# Substitutions in a nanobody against a phosphatase-like domain

The target is a beta-lactamase hydrolase-like protein phosphatase-like domain-containing protein from Pseudomonadota.

Target sequence: MDIRVITPEFSAAPQIEATDLPAIADAGYKTLICNRPDGEAPDQTGSDEMAAAAKAAGLTFHLVPFAGMISPETQAAFDAVMDSAEGPVLAYCRSGTRSTTIWALSMARSTESDALISAAAGGGYDLAPMKPMMDARRG

Starting nanobody, numbered sequentially along the chain: QVQLVESGGGLVQPGGRLRLSCAASGFIFSFYSMQWYRQSPGTERELVAAIRYNGKRTDYGDSVKGRFTISRDNAKTTVYLEMNSLKPEDTATYYCSAREIIGNYWGRGTQVTVSS

Computed backbone of the complex, before any changes:
Amino acid sequence: MDIRVITPEFSAAPQIEATDLPAIADAGYKTLICNRPDGEAPDQTGSDEMAAAAKAAGLTFHLVPFAGMISPETQAAFDAVMDSAEGPVLAYCRSGTRSTTIWALSMARSTESDALISAAAGGGYDLAPMKPMMDARRG
Amino acid sequence: QVQLVESGGGLVQPGGRLRLSCAASGFIFSFYSMQWYRQSPGTERELVAAIRYNGKRTDYGDSVKGRFTISRDNAKTTVYLEMNSLKPEDTATYYCSAREIIGNYWGRGTQVTVSS
Repeated sequence: MDIRVITPEFSAAPQIEATDLPAIADAGYKTLICNRPDGEAPDQTGSDEMAAAAKAAGLTFHLVPFAGMISPETQAAFDAVMDSAEGPVLAYCRSGTRSTTIWALSMARSTESDALISAAAGGGYDLAPMKPMMDARRG
Repeated sequence: QVQLVESGGGLVQPGGRLRLSCAASGFIFSFYSMQWYRQSPGTERELVAAIRYNGKRTDYGDSVKGRFTISRDNAKTTVYLEMNSLKPEDTATYYCSAREIIGNYWGRGTQVTVSS
């Protein structure tokens, strides 16, 4: 498993497996978010299996799937999870890019985009092209 | 360099109130959940209150629920603890903390003494 720390409260990862979840809980994560729609790949561990494994490991699980553009409804669902989540949070998709992008847009309501881009870069994710969208969310 | 500097402690009579402040620097404050802990001589350090990085979730130790309120001002990079209805058993050194995934950053503490 390839956990990319973004902040002390948020990390992203590429697709993880059900067998990874005990180690994720032992590393201190409390909440797992899946941003990957089921069925993107034929060998993809489905969200139902991940939810059951998360419960068994003592993690809270949320499914907020999307591909392509982030709809206002998807962003609102992610925002609500982050607002109520017991942290720290780990989010995953295929590569971690979608998870980091939607996290940055959630934080952009209250945090400068340059700080978010720098944090994402620390995890290996280049969000510089998203700066205009982050700035628009700031106001 | 990470710094957490507590202030506002002192001597107060039972039933009194105090407001503690913790000024934070050396990190992006809005990325960190913050806590207050306390410790009396001969005891373990105990969680008093916690607040999420975005201010939208708070948690309290059972002995202080309803009497203490944690809050944060991300623009001032400061976390607060409002303490009401203080009791002698609240006497302790109070520590500000910033949570990492493993471990914490700690302040040096501020003394609160509740005595008549």

All structures and outcomes here are computed: a prediction, not an assay, decides each answer.

## 1. R52->N/N54->R

Would R52->N/N54->R strengthen the binder's grip on the target?

Prediction: Yes, the modelled grip strengthens. In CDR2, R52 had a salt bridge with target E9 and a hydrogen bond to the A85 backbone; N52 bonds to the target's D83 backbone instead. N54 only grazed target M82 and D83, whereas the longer R54 rests against both, pairs its charge with D83 and hydrogen-bonds to S106. Binder I101 loses contact with target Y29. Neither substitution can take sole credit, and both enter the running best.

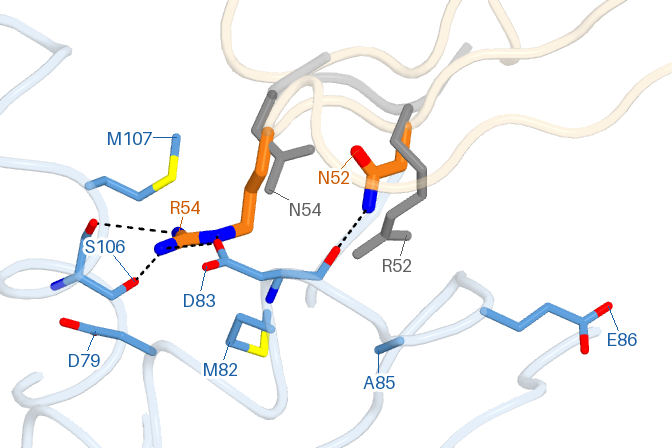
R52->N/N54->R, with old side chains in gray, new ones in orange, and target residues including M82, D83, A85 and S106 in blue. These views use one predicted model apiece and draw its polar contacts as dashes; the text goes by what most predictions agree on, which may be fewer bonds.

## 2. S30->F

Would ordering S30->F give me a better binder than I have now?

Prediction: No, a worse binder is expected. S30 in CDR1 hydrogen-bonds to target T111. Phenylalanine lies against T111 without that bond, and its ring may be too bulky for this spot. S30 stays.

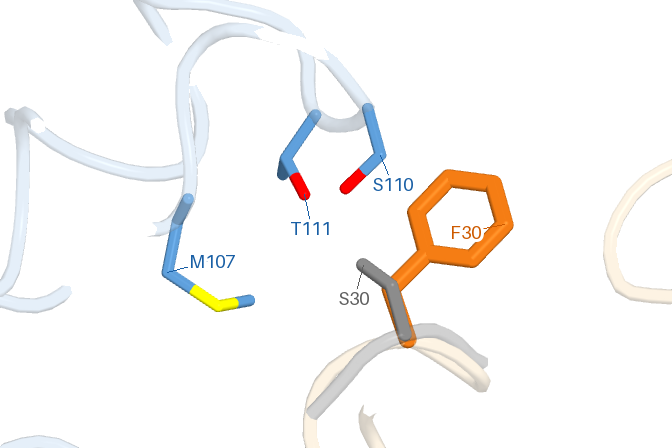
S30->F beside target M107, S110 and T111.

## 3. R54->P

Would R54->P make the binder better?

Prediction: Probably not; it looks unchanged. Proline only brushes target M82 and D83, giving up the D83 salt bridge and the hydrogen bonds to S106. New packing of binder F31 on target A115 and binder R57 on target S84 may compensate. The running best keeps R54.

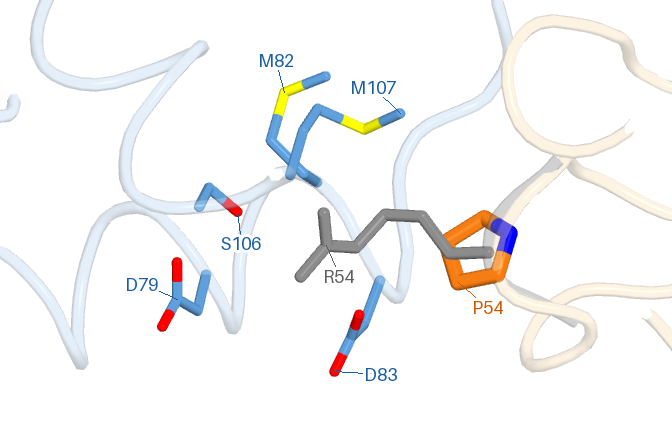
R54->P beside target M82, D83 and S106.

## 4. R57->H

My colleague and I disagree about R57->H. Does it bind more poorly than the running best, or at least as well?

Prediction: It is predicted to bind more poorly. R57 in CDR2 hydrogen-bonds to the backbone of target S84 and lies against E86. Histidine touches both but loses the bond, and being shorter and mostly neutral, it probably suits this acidic stretch less well. Elsewhere, binder N52 gains a bond to the target's A85 backbone, while binder R54 comes near the like charge of target R109. R57 stays.

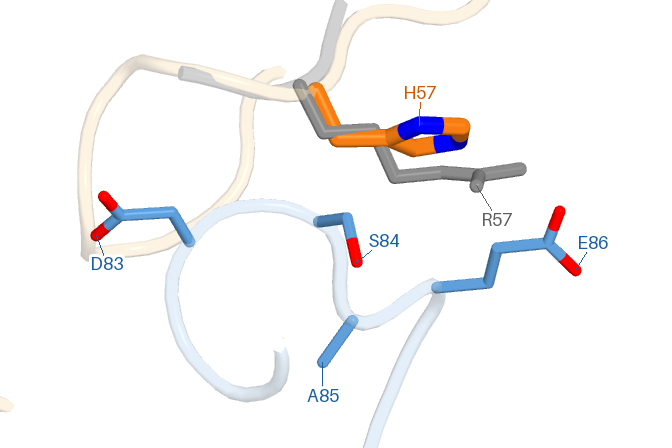
R57->H beside target D83, S84, A85 and E86.

## 5. R57->K/R99->S

Good or bad for binding: R57->K/R99->S?

Prediction: Bad, with a large predicted loss. K57 keeps the positive charge but only skims target residues D83 to E86, losing the S84 backbone bond. In CDR3, R99 had a salt bridge with target E9 and a hydrogen bond to the G87 backbone, and the short serine makes neither. Binder R54 also loses its bond to the target's S106 backbone. Either missing arginine could explain the drop, and neither substitution is kept.

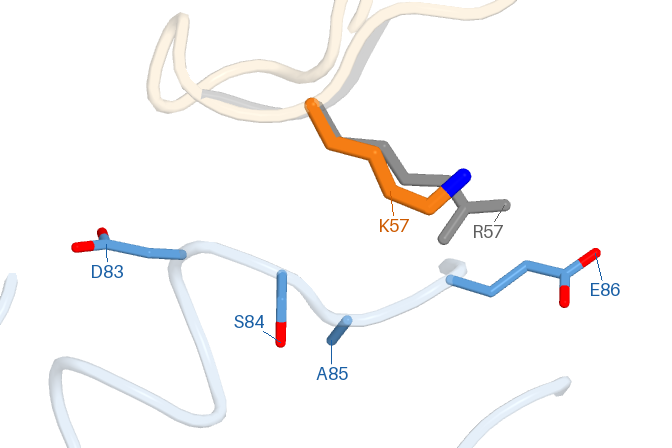
R57->K beside target D83, S84, A85 and E86.

## 6. S30->R/R54->Y

Does the S30->R/R54->Y mutant hold onto the target as well as the running best?

Prediction: No, it is expected to hold on less well. R30 hydrogen-bonds to target S110 in place of T111. Y54 lies against target M82, D83 and M107 and bonds to S106 and R109, but cannot form the salt bridge with D83. Bulk at position 30 or the lost charge at 54 may outweigh the new contacts. Both substitutions are dropped.

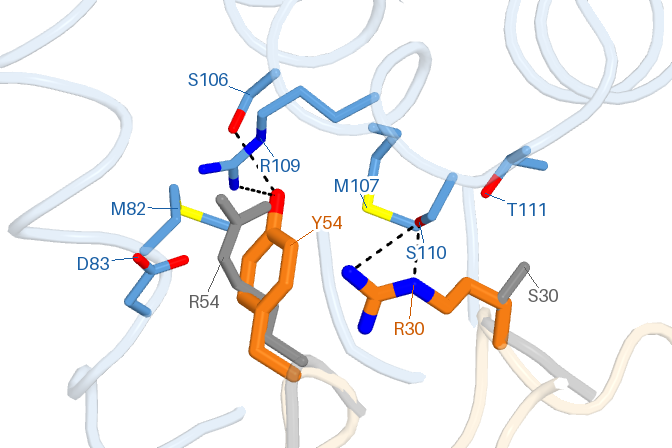
S30->R/R54->Y with target D83, S106, R109, S110 and T111.

## 7. I102->K

Would I102->K strengthen how the binder grips the target?

Prediction: Yes, predicted binding strengthens. Neither isoleucine nor lysine makes a lasting target contact at this CDR3 position, and the only gain is between binder F31 and target A115. The contacts do not readily explain the result, so the effect may be indirect. K102 joins the running best.

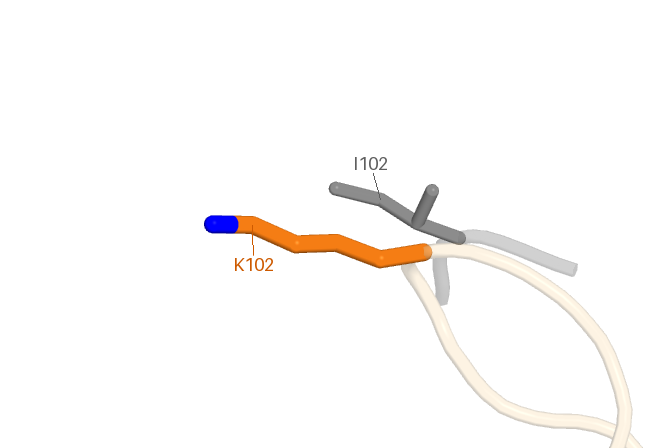
I102->K, with no target residue close enough to be drawn.

## 8. Y32->W/R57->S

Would ordering Y32->W/R57->S give me a better binder?

Prediction: No, a far worse one is expected. W32 in CDR1 sits against target P8, as tyrosine did. S57 hardly reaches the target, losing the S84 backbone bond and the packing on E86. Binder I101 shifts from target P8 to target Y29 and P88, and binder R54 loses a bond to target S106. The shortening at position 57 plausibly hurts, but this mutant cannot separate the substitutions. Neither is kept.

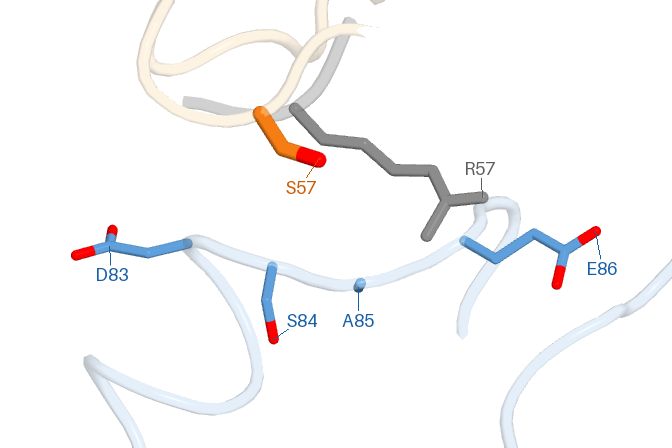
R57->S beside target D83, S84, A85 and E86.

## 9. Y53->F

Would Y53->F make the binder better?

Prediction: Probably, yes. Without its hydroxyl, this CDR2 ring still rests against target E9 and M107 and now also meets M82. A fully nonpolar ring may fit better beside two methionines. Binder N52 gains a bond to the target's A85 backbone and binder E100 meets target P8, while binder F31 leaves target A115. F53 joins the running best.

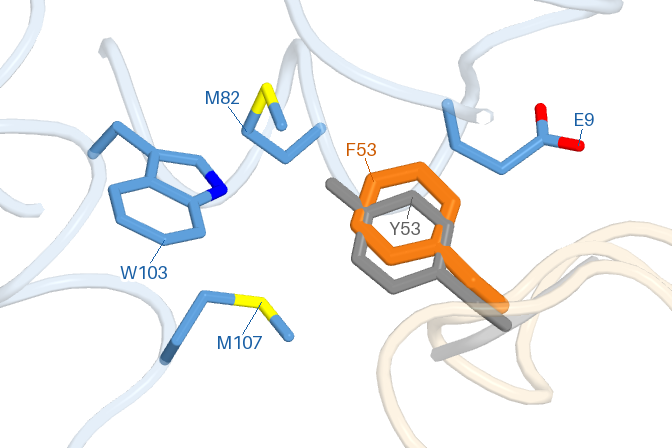
Y53->F among target E9, M82, W103 and M107.

## 10. N52->D

A colleague asks how N52->D binds compared with the running best. What is your opinion?

Prediction: It is predicted to bind far more poorly. N52 hydrogen-bonds to the backbone of target D83 and A85, whereas aspartate finds no stable contact. Although similar in size, it lacks the amide's hydrogen-bond donor, and the acidic surroundings probably repel its charge. Binder F53 also loses target M82, and binder R54 loses its bond to the target's S106 backbone. N52 stays.

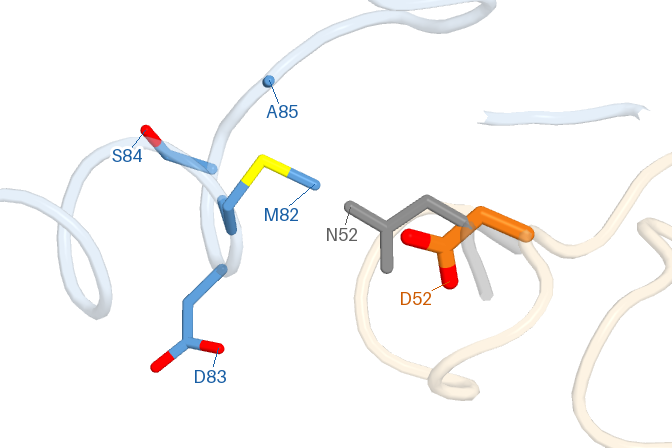
N52->D beside target M82, D83, S84 and A85.

## 11. Y32->W

Good or bad for binding: Y32->W by itself?

Prediction: Bad; computed binding weakens. Either ring lies against target P8, but with tryptophan, binder I101 again leaves P8 for target Y29 and P88. The larger ring may displace it. The loss is smaller than in mutant 8, suggesting that R57->S added harm there, although the backgrounds differ. Y32 stays.

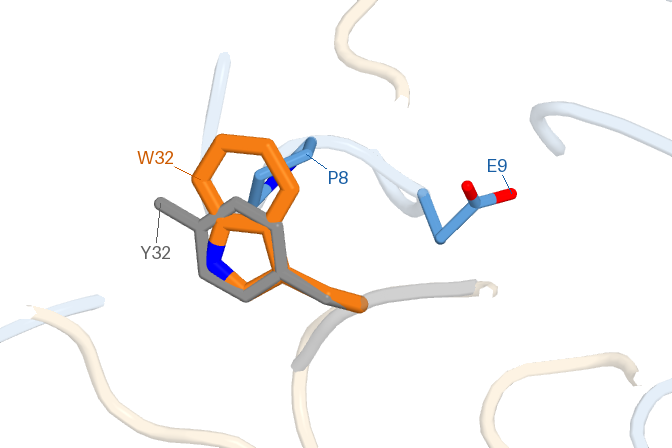
Y32->W beside target P8 and E9.

## 12. K56->N

Does the K56->N mutant still hold onto the target as well as before?

Prediction: No, its modelled hold is far weaker. K56 in CDR2 lies along target D83, which asparagine scarcely reaches. A long, positive side chain probably suits this acidic residue. Binder I28, S30 and N52 also lose contacts with target A115, T111 and A85, respectively, and binder R54 nears the positive target R109. New packing by binder F31 and I101 does not make up the difference. K56 stays.

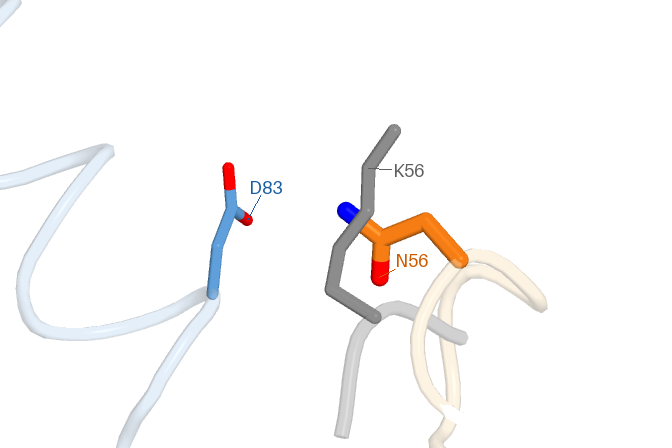
K56->N beside target D83.

## 13. R54->P

Would R54->P strengthen the grip now that the binder carries F53 and K102?

Prediction: No, it weakens the predicted grip. Proline again gives up the salt bridge with target D83 and the bond to the S106 backbone. Binder F31 gains target A115, but this time binder I28 loses it, and binder N52 loses its bond to target A85. The same substitution was neutral in mutant 3, so its cost seems to depend on the rest of the binder, perhaps the adjacent F53. R54 stays.

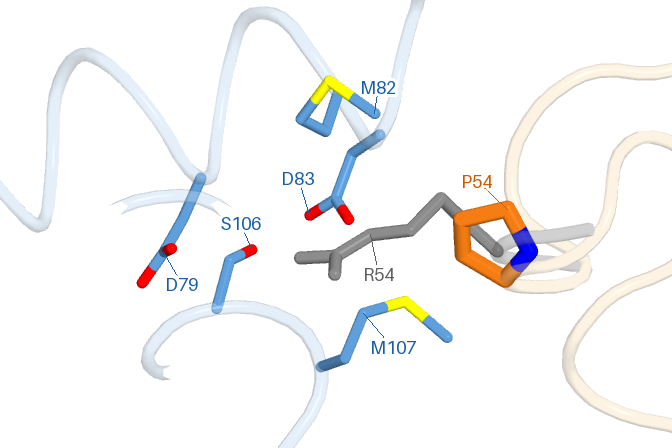
R54->P with target D79, M82, D83, S106 and M107.

## 14. S30->A

Would ordering S30->A give me a better binder than I have now?

Prediction: No, an equivalent binder is expected. Alanine loses the hydrogen bond to target T111, and binder I28 slips off target A115, at no clear cost. Set beside S30->F, this suggests that small size matters more here than the bond. The running best keeps S30.

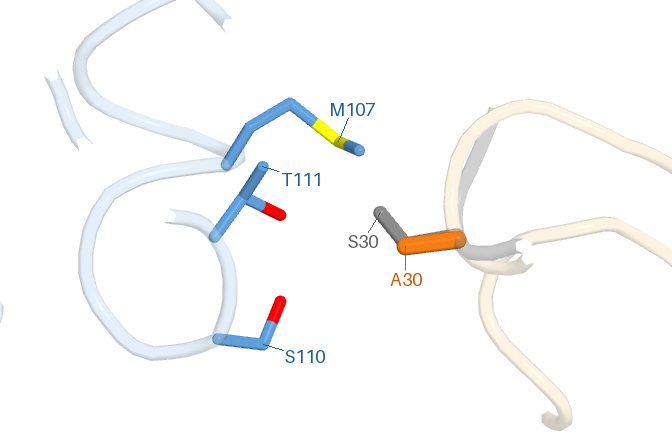
S30->A beside target M107, S110 and T111.

## 15. I28->S/S30->R

Would I28->S/S30->R make the binder better?

Prediction: Probably not; it looks worse. In CDR1, S28 loses the nonpolar contact that isoleucine made with target A115, and R30 leans on target T111 without serine's hydrogen bond. Binder N52 also loses its bond to target A85. Bulk at position 30 is again a possible cause, though neither substitution is isolated. Both are dropped.

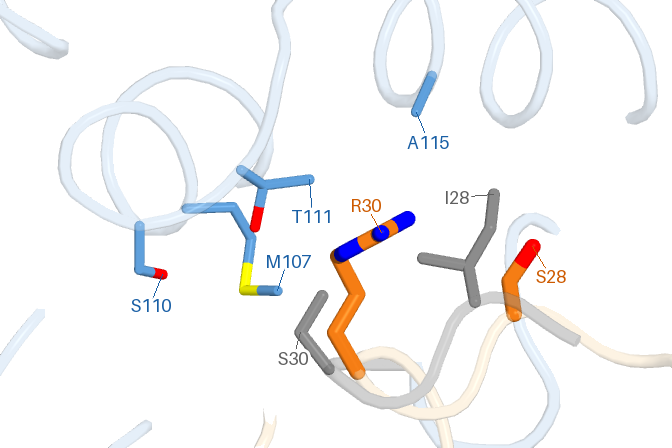
I28->S/S30->R with target M107, S110, T111 and A115.

## 16. F31->W

My colleague wonders whether F31->W binds more poorly than the running best, more strongly or comparably. What do you think?

Prediction: It is expected to bind more poorly. F31 in CDR1 nestles among target T7, W103, M107, T111, L116 and A119. Tryptophan gains A115 and a hydrogen bond to T111 but loses W103, M107 and L116, suggesting that it is too large to seat in this mostly nonpolar pocket. Binder I28 and S30 also lose their contacts with target A115 and T111. F31 stays.

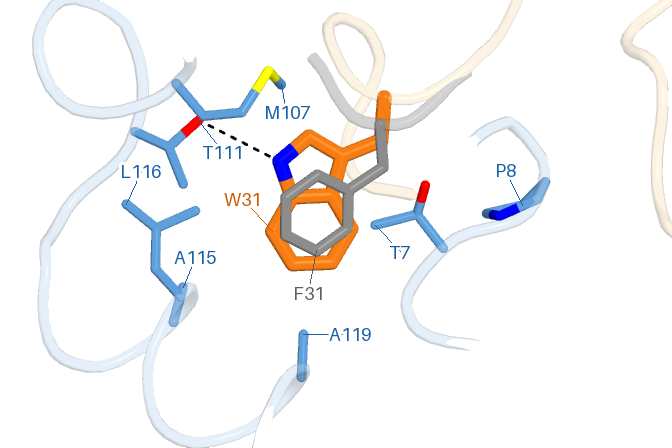
F31->W among target T7, M107, T111, A115, L116 and A119.

## What the target wants from a binder

The overall best is mutant 9, which carries R52->N/Y53->F/N54->R/I102->K. It is predicted to bind far better than the starting nanobody, with a confidently modelled interface.

Final sequence: QVQLVESGGGLVQPGGRLRLSCAASGFIFSFYSMQWYRQSPGTERELVAAINFRGKRTDYGDSVKGRFTISRDNAKTTVYLEMNSLKPEDTATYYCSAREIKGNYWGRGTQVTVSS

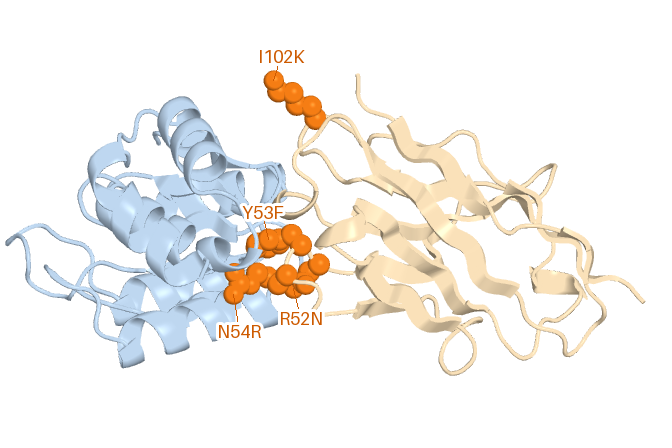
The whole final complex, with the target in pale blue, the binder in pale orange and the side chains that differ from the start as orange spheres.

At the nonpolar patch around target M107, the predictions favor phenylalanine at binder positions 31 and 53, with a small residue, serine or alanine, at 30. Along the target's acidic stretch from D83 to E86, they favor a neutral hydrogen-bond donor at binder position 52 and long, positive side chains: K56, R57 and, depending on background, R54.

Target P8 is covered by binder Y32, E100 and I101, while target E9 pairs with binder S33 and R99. Of these, only Y32 is tested alone. Lysine is favored over isoleucine at binder position 102 despite having no lasting target contact.

The predictions argue against bulk at binder position 30, tryptophan at 31 or 32, aspartate at 52, proline at 54 in the final background, and shorter side chains at 56 or 57.